# Mutating an antibody Fv against an AP2 domain-containing protein

The binder covers a surface where a strand, the loop after it and one face of a helix come together, mixing aromatic and charged side chains. The target is an AP2 domain-containing protein from Hylemonella gracilis, possibly just one domain of it. All structures and binding effects here are computed, not measured.

Target sequence: MNIHLENAFPVGKYLVSPLTRQTESGRYTAHVSIRSGRGQATHDRVLGFFPEFGTRESALQYAAVEGQRWLSQRHCNA

Starting Fv: VH: EVKLVESGGDLVKPGGSLKLSCAASGFTFSDYHMSWVRQTPDKRLEWVATILRDGSGSYYPDSVKGRFTISRDNAKNTLYLQIDSLKSEDTAIYFCARVEGSGYFDYWGQGTSVTVSS VL: DIVMTQSPATLSVTPGDRVSLSCRASQTISDNLHWYQQKSHESPRLLIKFADELESGIPSRFSGSGSGSDFTLSINSVEPEDVGVYYCQNRYSSSYTFGGGTKLEIK

Predicted starting complex, target first:
């Protein structure tokens, strides 16, 4: 599994980390890790998304946007 | 006050077609992926279709692929399910469901009943 | 596809009992397991998301636990209004899969 965490960014108290993996067909999956808490009291949640992409960059960009949207819909960052 | 109201269920013969509708209110419809989930007479739940919030992708299990078409009209806040080539195993209550986090259904409608009988 | 197996199929209890309902996934799914309650003549209602996160408005007598492939829904003191069918659910890739349900009934 080729997971890249280089584009992690904060949204309020959350750390949002887009993730991708190349499939056997050569396409790229889109996932996002959403980590809450700091130091020793952290929780990590991984959301997977429906689309697959032709490039790593488009998968990561999609995951970033969808991660932010998900946090926004929960009236986020509280 | 999220509301999802399905309609269009009916008694139909095998080989027939039917179009279900789901009217959404109380939330920004275009922000959410939407799904259809059916409940067969034995009370099992089966996912049958999902459409992305902007309509750019639709997904189905193999059991209905090619016969079911999910669509949405974001201007009318309405979700649709076109069901063609109906089979007896399509007999079920069809629920409209709002997708949260791409992984689960946080609001469900009351369902519309489809019966396929000779 | 992932198979979700629920047990027991039916659970008959007395009000006040502590009960546990089992859901097993055919492969590891981390905490991507969600629970629904369906009362007679109603639609399903989300109870618990991500194995242990209680949905807003759900009574605190409900709780969830587990990770990987084995998950449990617990009711620490069953009330008569808890009668219904409980389903677990996962999404993997582009598919949603439900367990077969556990019917909770009062003796």
């Amino acid at each position: 599994m080729n997971i890249h965490l280089e584009n992690a960014f904060p949204v309020g108290k959350y750390l949002v980390s887009p993730l991708t993996r190349q499939t056997e067909s050569g396409r790229y999956t889109a996932h996002v890790s959403i980590r809450s808490g700091r130091g020793q009291a952290t929780h990590d949640r991984v959301l997977g998304f429906f689309p697959e992409f032709g490039t790593r960059e488009s998968a990561l960009q999609y995951a970033a946007v969808e991660g932010q949207r998900w946090l926004s819909q929960r009236h986020c960052n509280a | 006050e999220v509301k999802l109201v399905e309609s269009g269920g009916d008694l139909v013969k095998p080989g027939g077609s039917l179009k279900l509708s789901c009217a959404a209110s109380g939330f920004t419809f275009s922000d959410y992926h939407m799904s259809w989930v059916r409940q067969t007479p034995d009370k099992r739940l089966e996912w049958v279709a999902t459409i992305l919030r902007d309509g750019s992708g639709s997904y189905y299990p193999d059991s209905v692929k090619g016969r079911f078409t999910i669509s949405r009209d974001n201007a009318k806040n309405t979700l649709y399910l076109q069901i063609d080539s109906l089979k007896s195993e399509d007999t079920a209550i069809y629920f409209c469901a709002r997708v949260e986090g791409s992984g689960y259904f946080d609001y469900w409608g009351q369902g519309t009943s489809v019966t396929v009988s000779s | 596809d992932i198979v979700m197996t629920q047990s027991p199929a039916t659970l008959s209890v007395t009000p006040g009992d502590r009960v546990s309902l089992s859901c097993r996934a055919s492969q590891t799914i981390s905490d991507n397991l969600h629970w629904y309650q369906q009362k007679s003549h109603e639609s399903p209602r989300l109870l618990i998301k991500f194995a242990d996160e209680l949905e807003s408005g759900i009574p605190s007598r409900f709780s969830g636990s587990g990770s990987g492939s084995d998950f449990t829904l617990s009711i620490n003191s069953v009330e008569p209004e808890d009668v219904g069918v409980y389903y677990c659910q996962n999404r993997y890739s582009s598919s949603y899969t439900f367990g077969g349900g556990t019917k909770l009934e009062i003796k």

Numbering runs sequentially along each chain, with no antibody scheme. Binder residues are labelled VH or VL, and all others belong to the target. Each variant is built on and compared with the parent, meaning the best design so far.

## VH R53N

VH R53N is predicted to be damaging. In the parent, this CDR-H2 arginine forms a salt bridge with E66 on the target helix and lies against R69 despite their like charges. Asparagine is shorter and neutral, so it probably cannot replace that pairing, but the variant has no reliable modelled pose to confirm this. The parent stays.

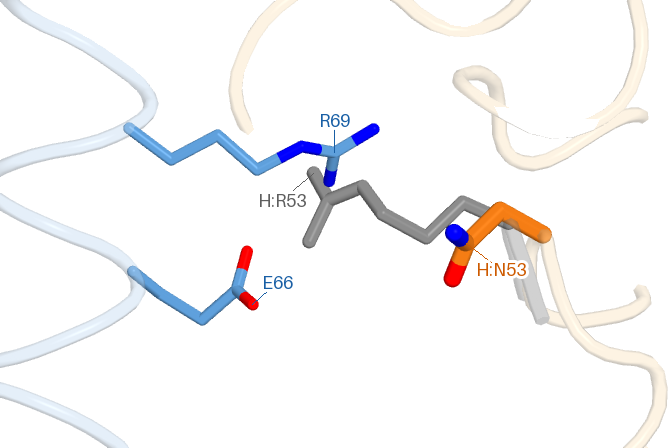
VH R53N near target E66 and R69, with the old side chain in gray, the new one in orange and target residues in blue. Dashes in these pictures mark polar contacts in a single prediction; the text follows the consensus of the predictions, so the two can differ.

## VL D31R

VL D31R is expected to enhance affinity. The CDR-L1 aspartate makes a salt bridge with target R45, whereas the arginine only grazes H43 and D44. A positive charge near D44 may help, but such light contact does not really explain the gain. The mutation is carried forward.

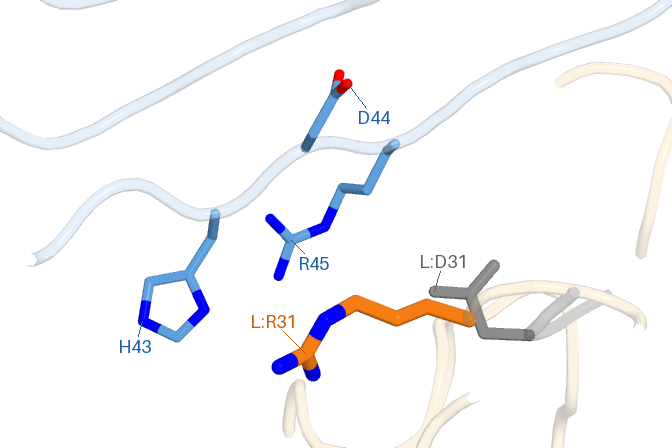
VL D31R with target H43, D44 and R45.

## VH R53Y and VL R31D

The predicted effect of combining VH R53Y with VL R31D is strongly negative. The pair removes the arginine that pairs with target E66 and restores the original aspartate near the strand. No dependable pose emerges, and this variant alone cannot divide the blame. Both mutations are dropped.

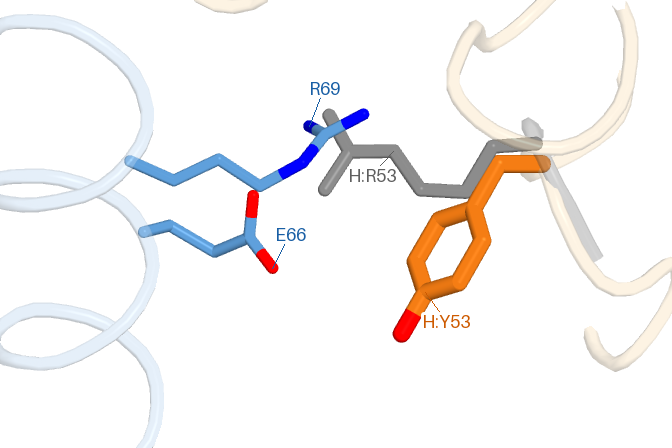
VH R53Y with target E66 and R69.

## VH R53Y

On its own, VH R53Y is predicted to be highly damaging, so the VL reversion is not needed for a large loss. Again the pose is uncertain. Tyrosine has bulk and a hydroxyl but no positive charge, which suggests that filling the space beside target E66 and R69 is not enough. The parent keeps VH R53.

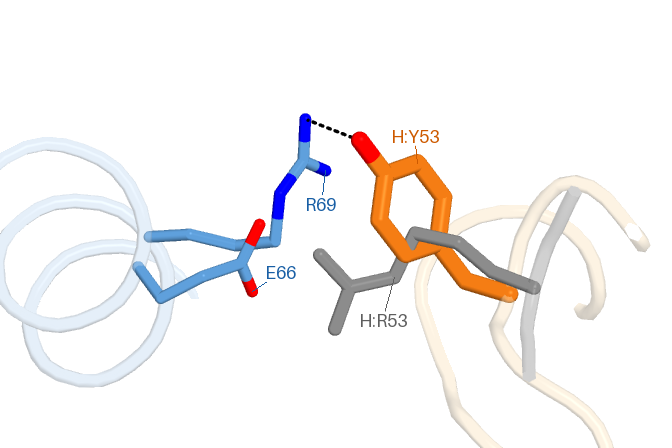
The single mutation VH R53Y beside target E66 and R69.

## VH D106E

VH D106E is expected to reduce affinity. Neither acid makes lasting contact with the target from this CDR-H3 position, but the variant loses a hydrogen bond from VH S102 to the backbone of target G48. The extra methylene may act indirectly by shifting the loop. The aspartate stays.

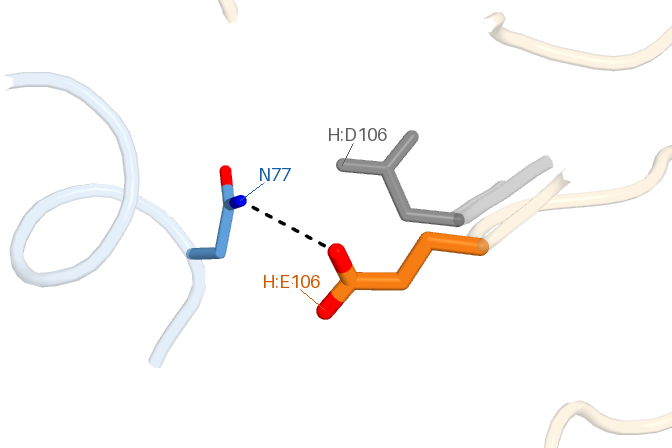
VH D106E with target N77.

## VH G103T

VH G103T is predicted to be advantageous. The glycine has no stable target contact, and the threonine just brushes L47. Elsewhere, VH E100 now rests against target W70 and VL E53 against R45. A β-branched residue has less backbone freedom than glycine, so it may settle CDR-H3 into a better fit. This becomes the parent.

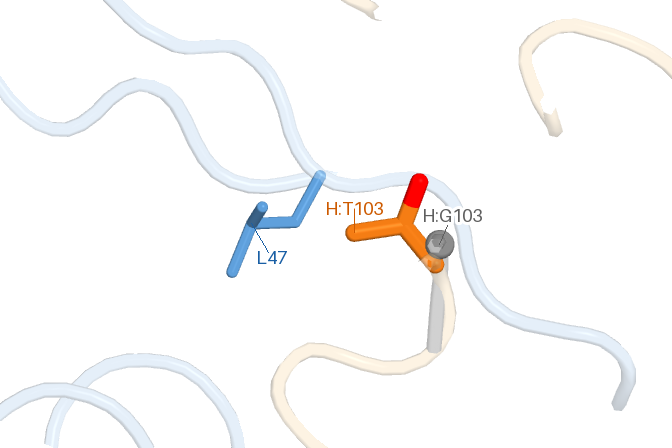
VH G103T with target L47.

## VH E100Y and VL F50L

Together, VH E100Y and VL F50L have a negative predicted effect. Where the glutamate rests on target W70, the tyrosine also reaches Q73 and R74 and hydrogen-bonds to the backbone of W70 and R74. VH R98 gains a hydrogen bond to N77.

However, the leucine at VL 50 keeps only R45 and W70, giving up the phenylalanine's contact with L47. Hydrogen bonds from VH S102 to the G48 backbone and from VH Y104 to W70 also disappear. Either mutation could be responsible, and neither is kept.

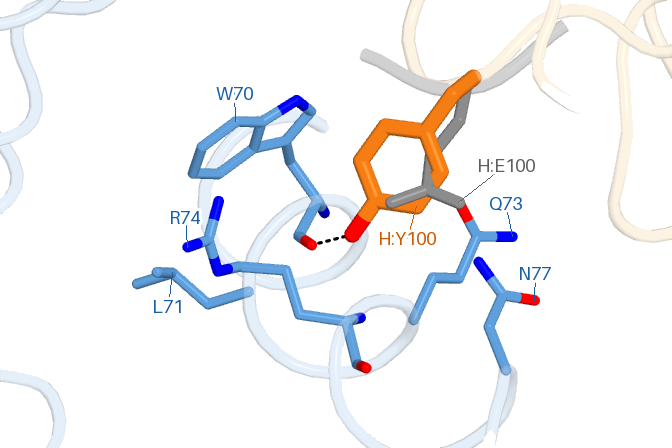
VH E100Y with target W70, L71, Q73, R74 and N77.

## VH V99G and VH E100M

VH V99G with VH E100M is expected to enhance affinity greatly. Position 99 has no persistent target contact before or after, while the methionine extends the glutamate's contact with W70 to Q73 and R74. VH H33 gains a hydrogen bond to E66, and VL N32 gains one to the V46 backbone. The bond from VH S102 to G48 is lost, but so is the unfavorable closeness of VL K49 to R74.

A flexible, nonpolar side chain plausibly suits the indole of W70 and the aliphatic stems of its neighbors, and the glycine may let the loop adjust. Their contributions are not separated, and both are carried forward.

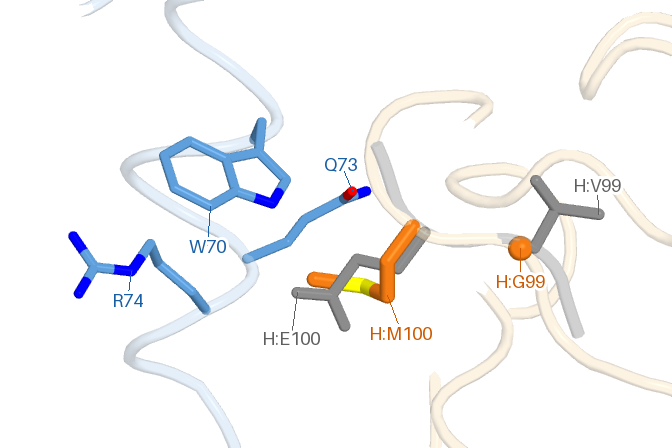
VH E100M and VH V99G with target W70, Q73 and R74.

## VH Y32K and VL D52E

The pair VH Y32K and VL D52E is predicted to be tolerated, with essentially no change. The lysine trades the tyrosine's packing against target Q73 for a hydrogen bond to it. The longer glutamate turns a faint contact with H43 into packing and a hydrogen bond. Meanwhile VH D31 loses its backbone hydrogen bond to Q73, so gains and losses may cancel. The parent is unchanged.

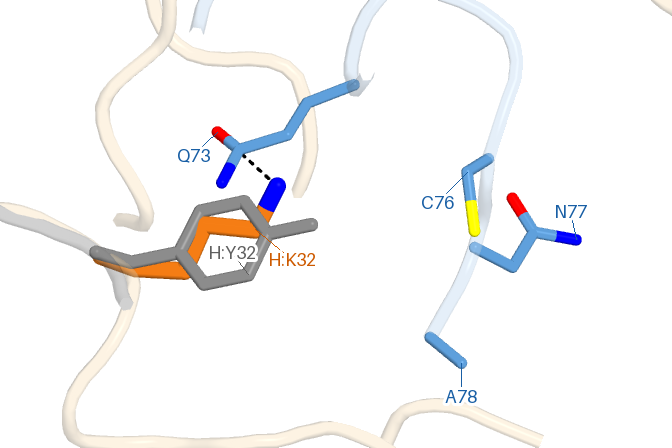
VH Y32K with target Q73, C76, N77 and A78.

## VH M100F

VH M100F is expected to reduce affinity. Phenylalanine lies against the same W70, Q73 and R74 as methionine, but the hydrogen bonds from VH H33 to E66 and from VH Y104 to W70 are lost. VH S102 also shifts from target F49 to F50. A rigid ring seems to fit here at its neighbors' expense, which is consistent with the earlier tyrosine variant. Methionine stays.

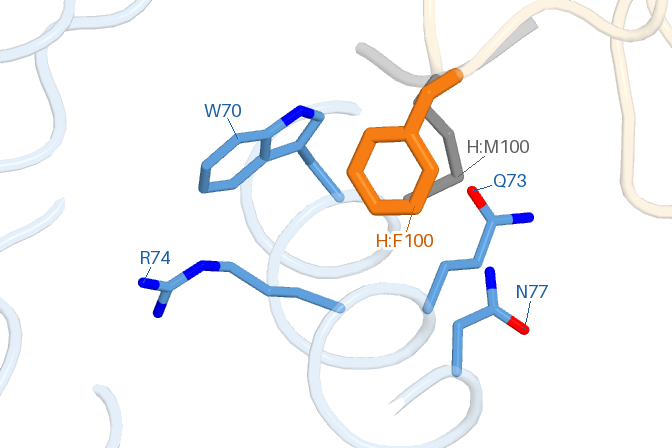
VH M100F with target W70, Q73, R74 and N77.

## VH R53Q

The predicted effect of VH R53Q is strongly negative. Glutamine hydrogen-bonds to target E66, but the salt bridge and the contact with R69 are gone, as is the bond from VH H33 to E66. New contacts elsewhere, including a salt bridge from VL E53 to R74, do not compensate. Taken with asparagine and tyrosine, this suggests that the site needs arginine's charge and reach together. VH R53 is retained.

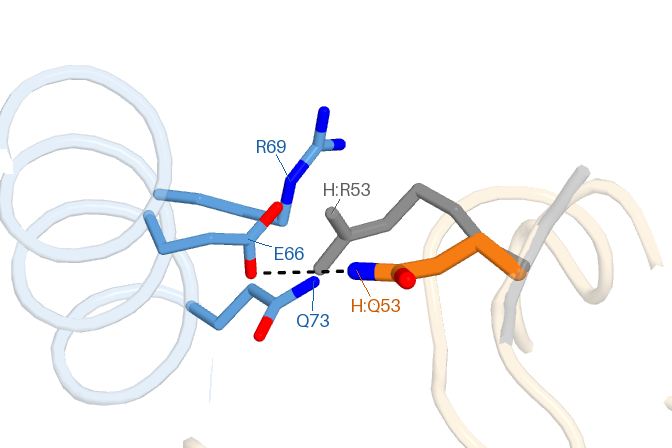
VH R53Q with target E66, R69 and Q73.

## VL R91N

VL R91N is predicted to be severely damaging. The CDR-L3 arginine hydrogen-bonds to the backbone of target G48 and lies against F50, whereas asparagine, probably too short, makes no lasting contact. VH M100 and VH T103 pick up hydrogen bonds to W70, but VH Y104 loses its own, VH H33 lets go of E66 and VH S102 leaves F49. The arginine appears to position the wider interface, and it stays.

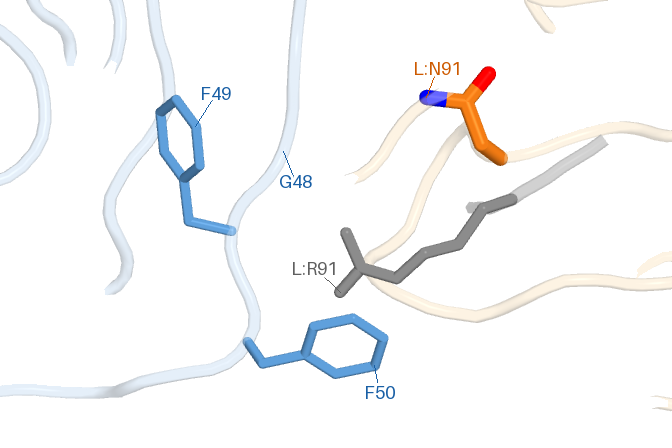
VL R91N with target G48, F49 and F50.

## VH Y32Q and VH G101Y

Combining VH Y32Q with VH G101Y is expected to reduce affinity sharply. The glutamine keeps only a trace of the tyrosine's contact with target Q73. The glycine sits lightly against L47, G48, F49 and W70, while its replacement leans on R69, W70 and Q73.

VH T103 gains packing with L47, but VH M100 loses Q73 and R74, and VH H33 loses E66. The new ring may crowd CDR-H3 out of place, although neither mutation is tested alone. Both are discarded.

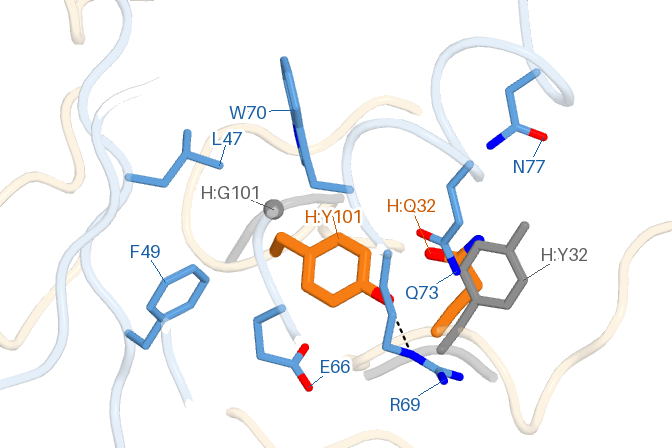
VH G101Y and VH Y32Q with target L47, F49, E66, R69, W70, Q73 and N77.

## VL N32T

VL N32T is predicted to be tolerated, performing about as well as the parent. Asparagine hydrogen-bonds to the backbone of target V46, while threonine only skims that residue. The bond apparently adds little, perhaps because water can satisfy the same backbone group. The parent keeps asparagine.

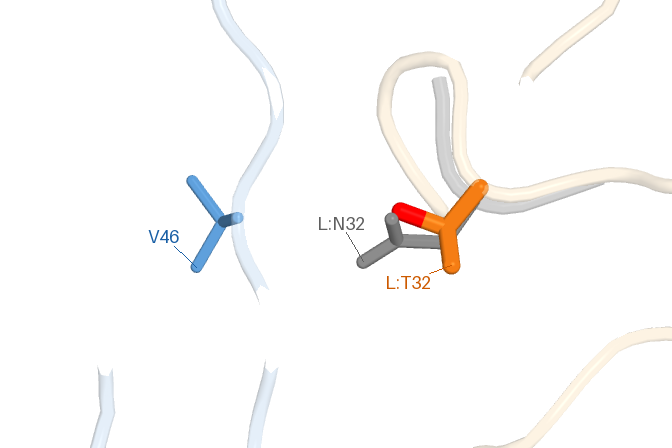
VL N32T with target V46.

## VL Y96V

VL Y96V has a negative predicted effect. The CDR-L3 tyrosine sits against target F50, which the smaller valine hardly reaches. VH S102 moves from F49 to F50 and VL E53 gains a salt bridge with R74, but these apparently cannot replace the aromatic contact. The tyrosine stays.

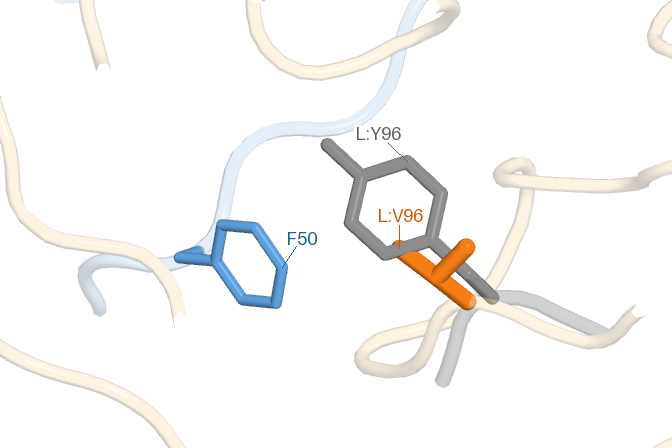
VL Y96V with target F50.

## The best design and what this target wants

The best design carries VL D31R, VH G103T, VH V99G and VH E100M. Its predicted binding is much better than that of the starting Fv, and its interface is modelled with confidence.

Final Fv: VH: EVKLVESGGDLVKPGGSLKLSCAASGFTFSDYHMSWVRQTPDKRLEWVATILRDGSGSYYPDSVKGRFTISRDNAKNTLYLQIDSLKSEDTAIYFCARGMGSTYFDYWGQGTSVTVSS VL: DIVMTQSPATLSVTPGDRVSLSCRASQTISRNLHWYQQKSHESPRLLIKFADELESGIPSRFSGSGSGSDFTLSINSVEPEDVGVYYCQNRYSSSYTFGGGTKLEIK

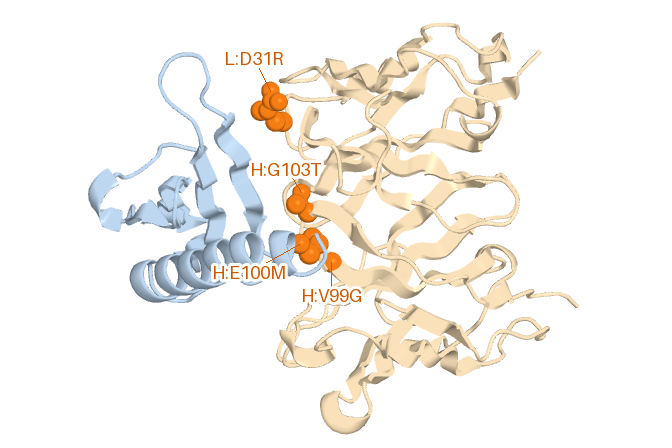
The whole final complex, with the target in pale blue, the binder in pale orange and side chains that differ from the start as orange spheres.

The predictions favor long, positive side chains at VH R53, which pairs with target E66, and at VL R91, which reaches the G48 backbone and F50. They also favor an aromatic wall around target F50, where VL Y96 beats valine. VH W47, VH T50 and VH Y59 line that site too, though they are untested.

Against target W70, Q73 and R74, the preferred side chain is flexible and nonpolar: VH M100, alongside VH G99 and VH T103. Near the strand, arginine is favored over aspartate at VL 31, and VL N32 can give way to threonine. VL F50, against R45, L47 and W70, and the small VH G101 are sensible to keep, though each is changed only as part of a pair.

The predictions argue against neutral replacements for VH R53 or VL R91, a ring at VH 100 and a longer acid at VH 106. Extra contacts at a mutated position are no guarantee of better predicted affinity, especially when its neighbors lose theirs.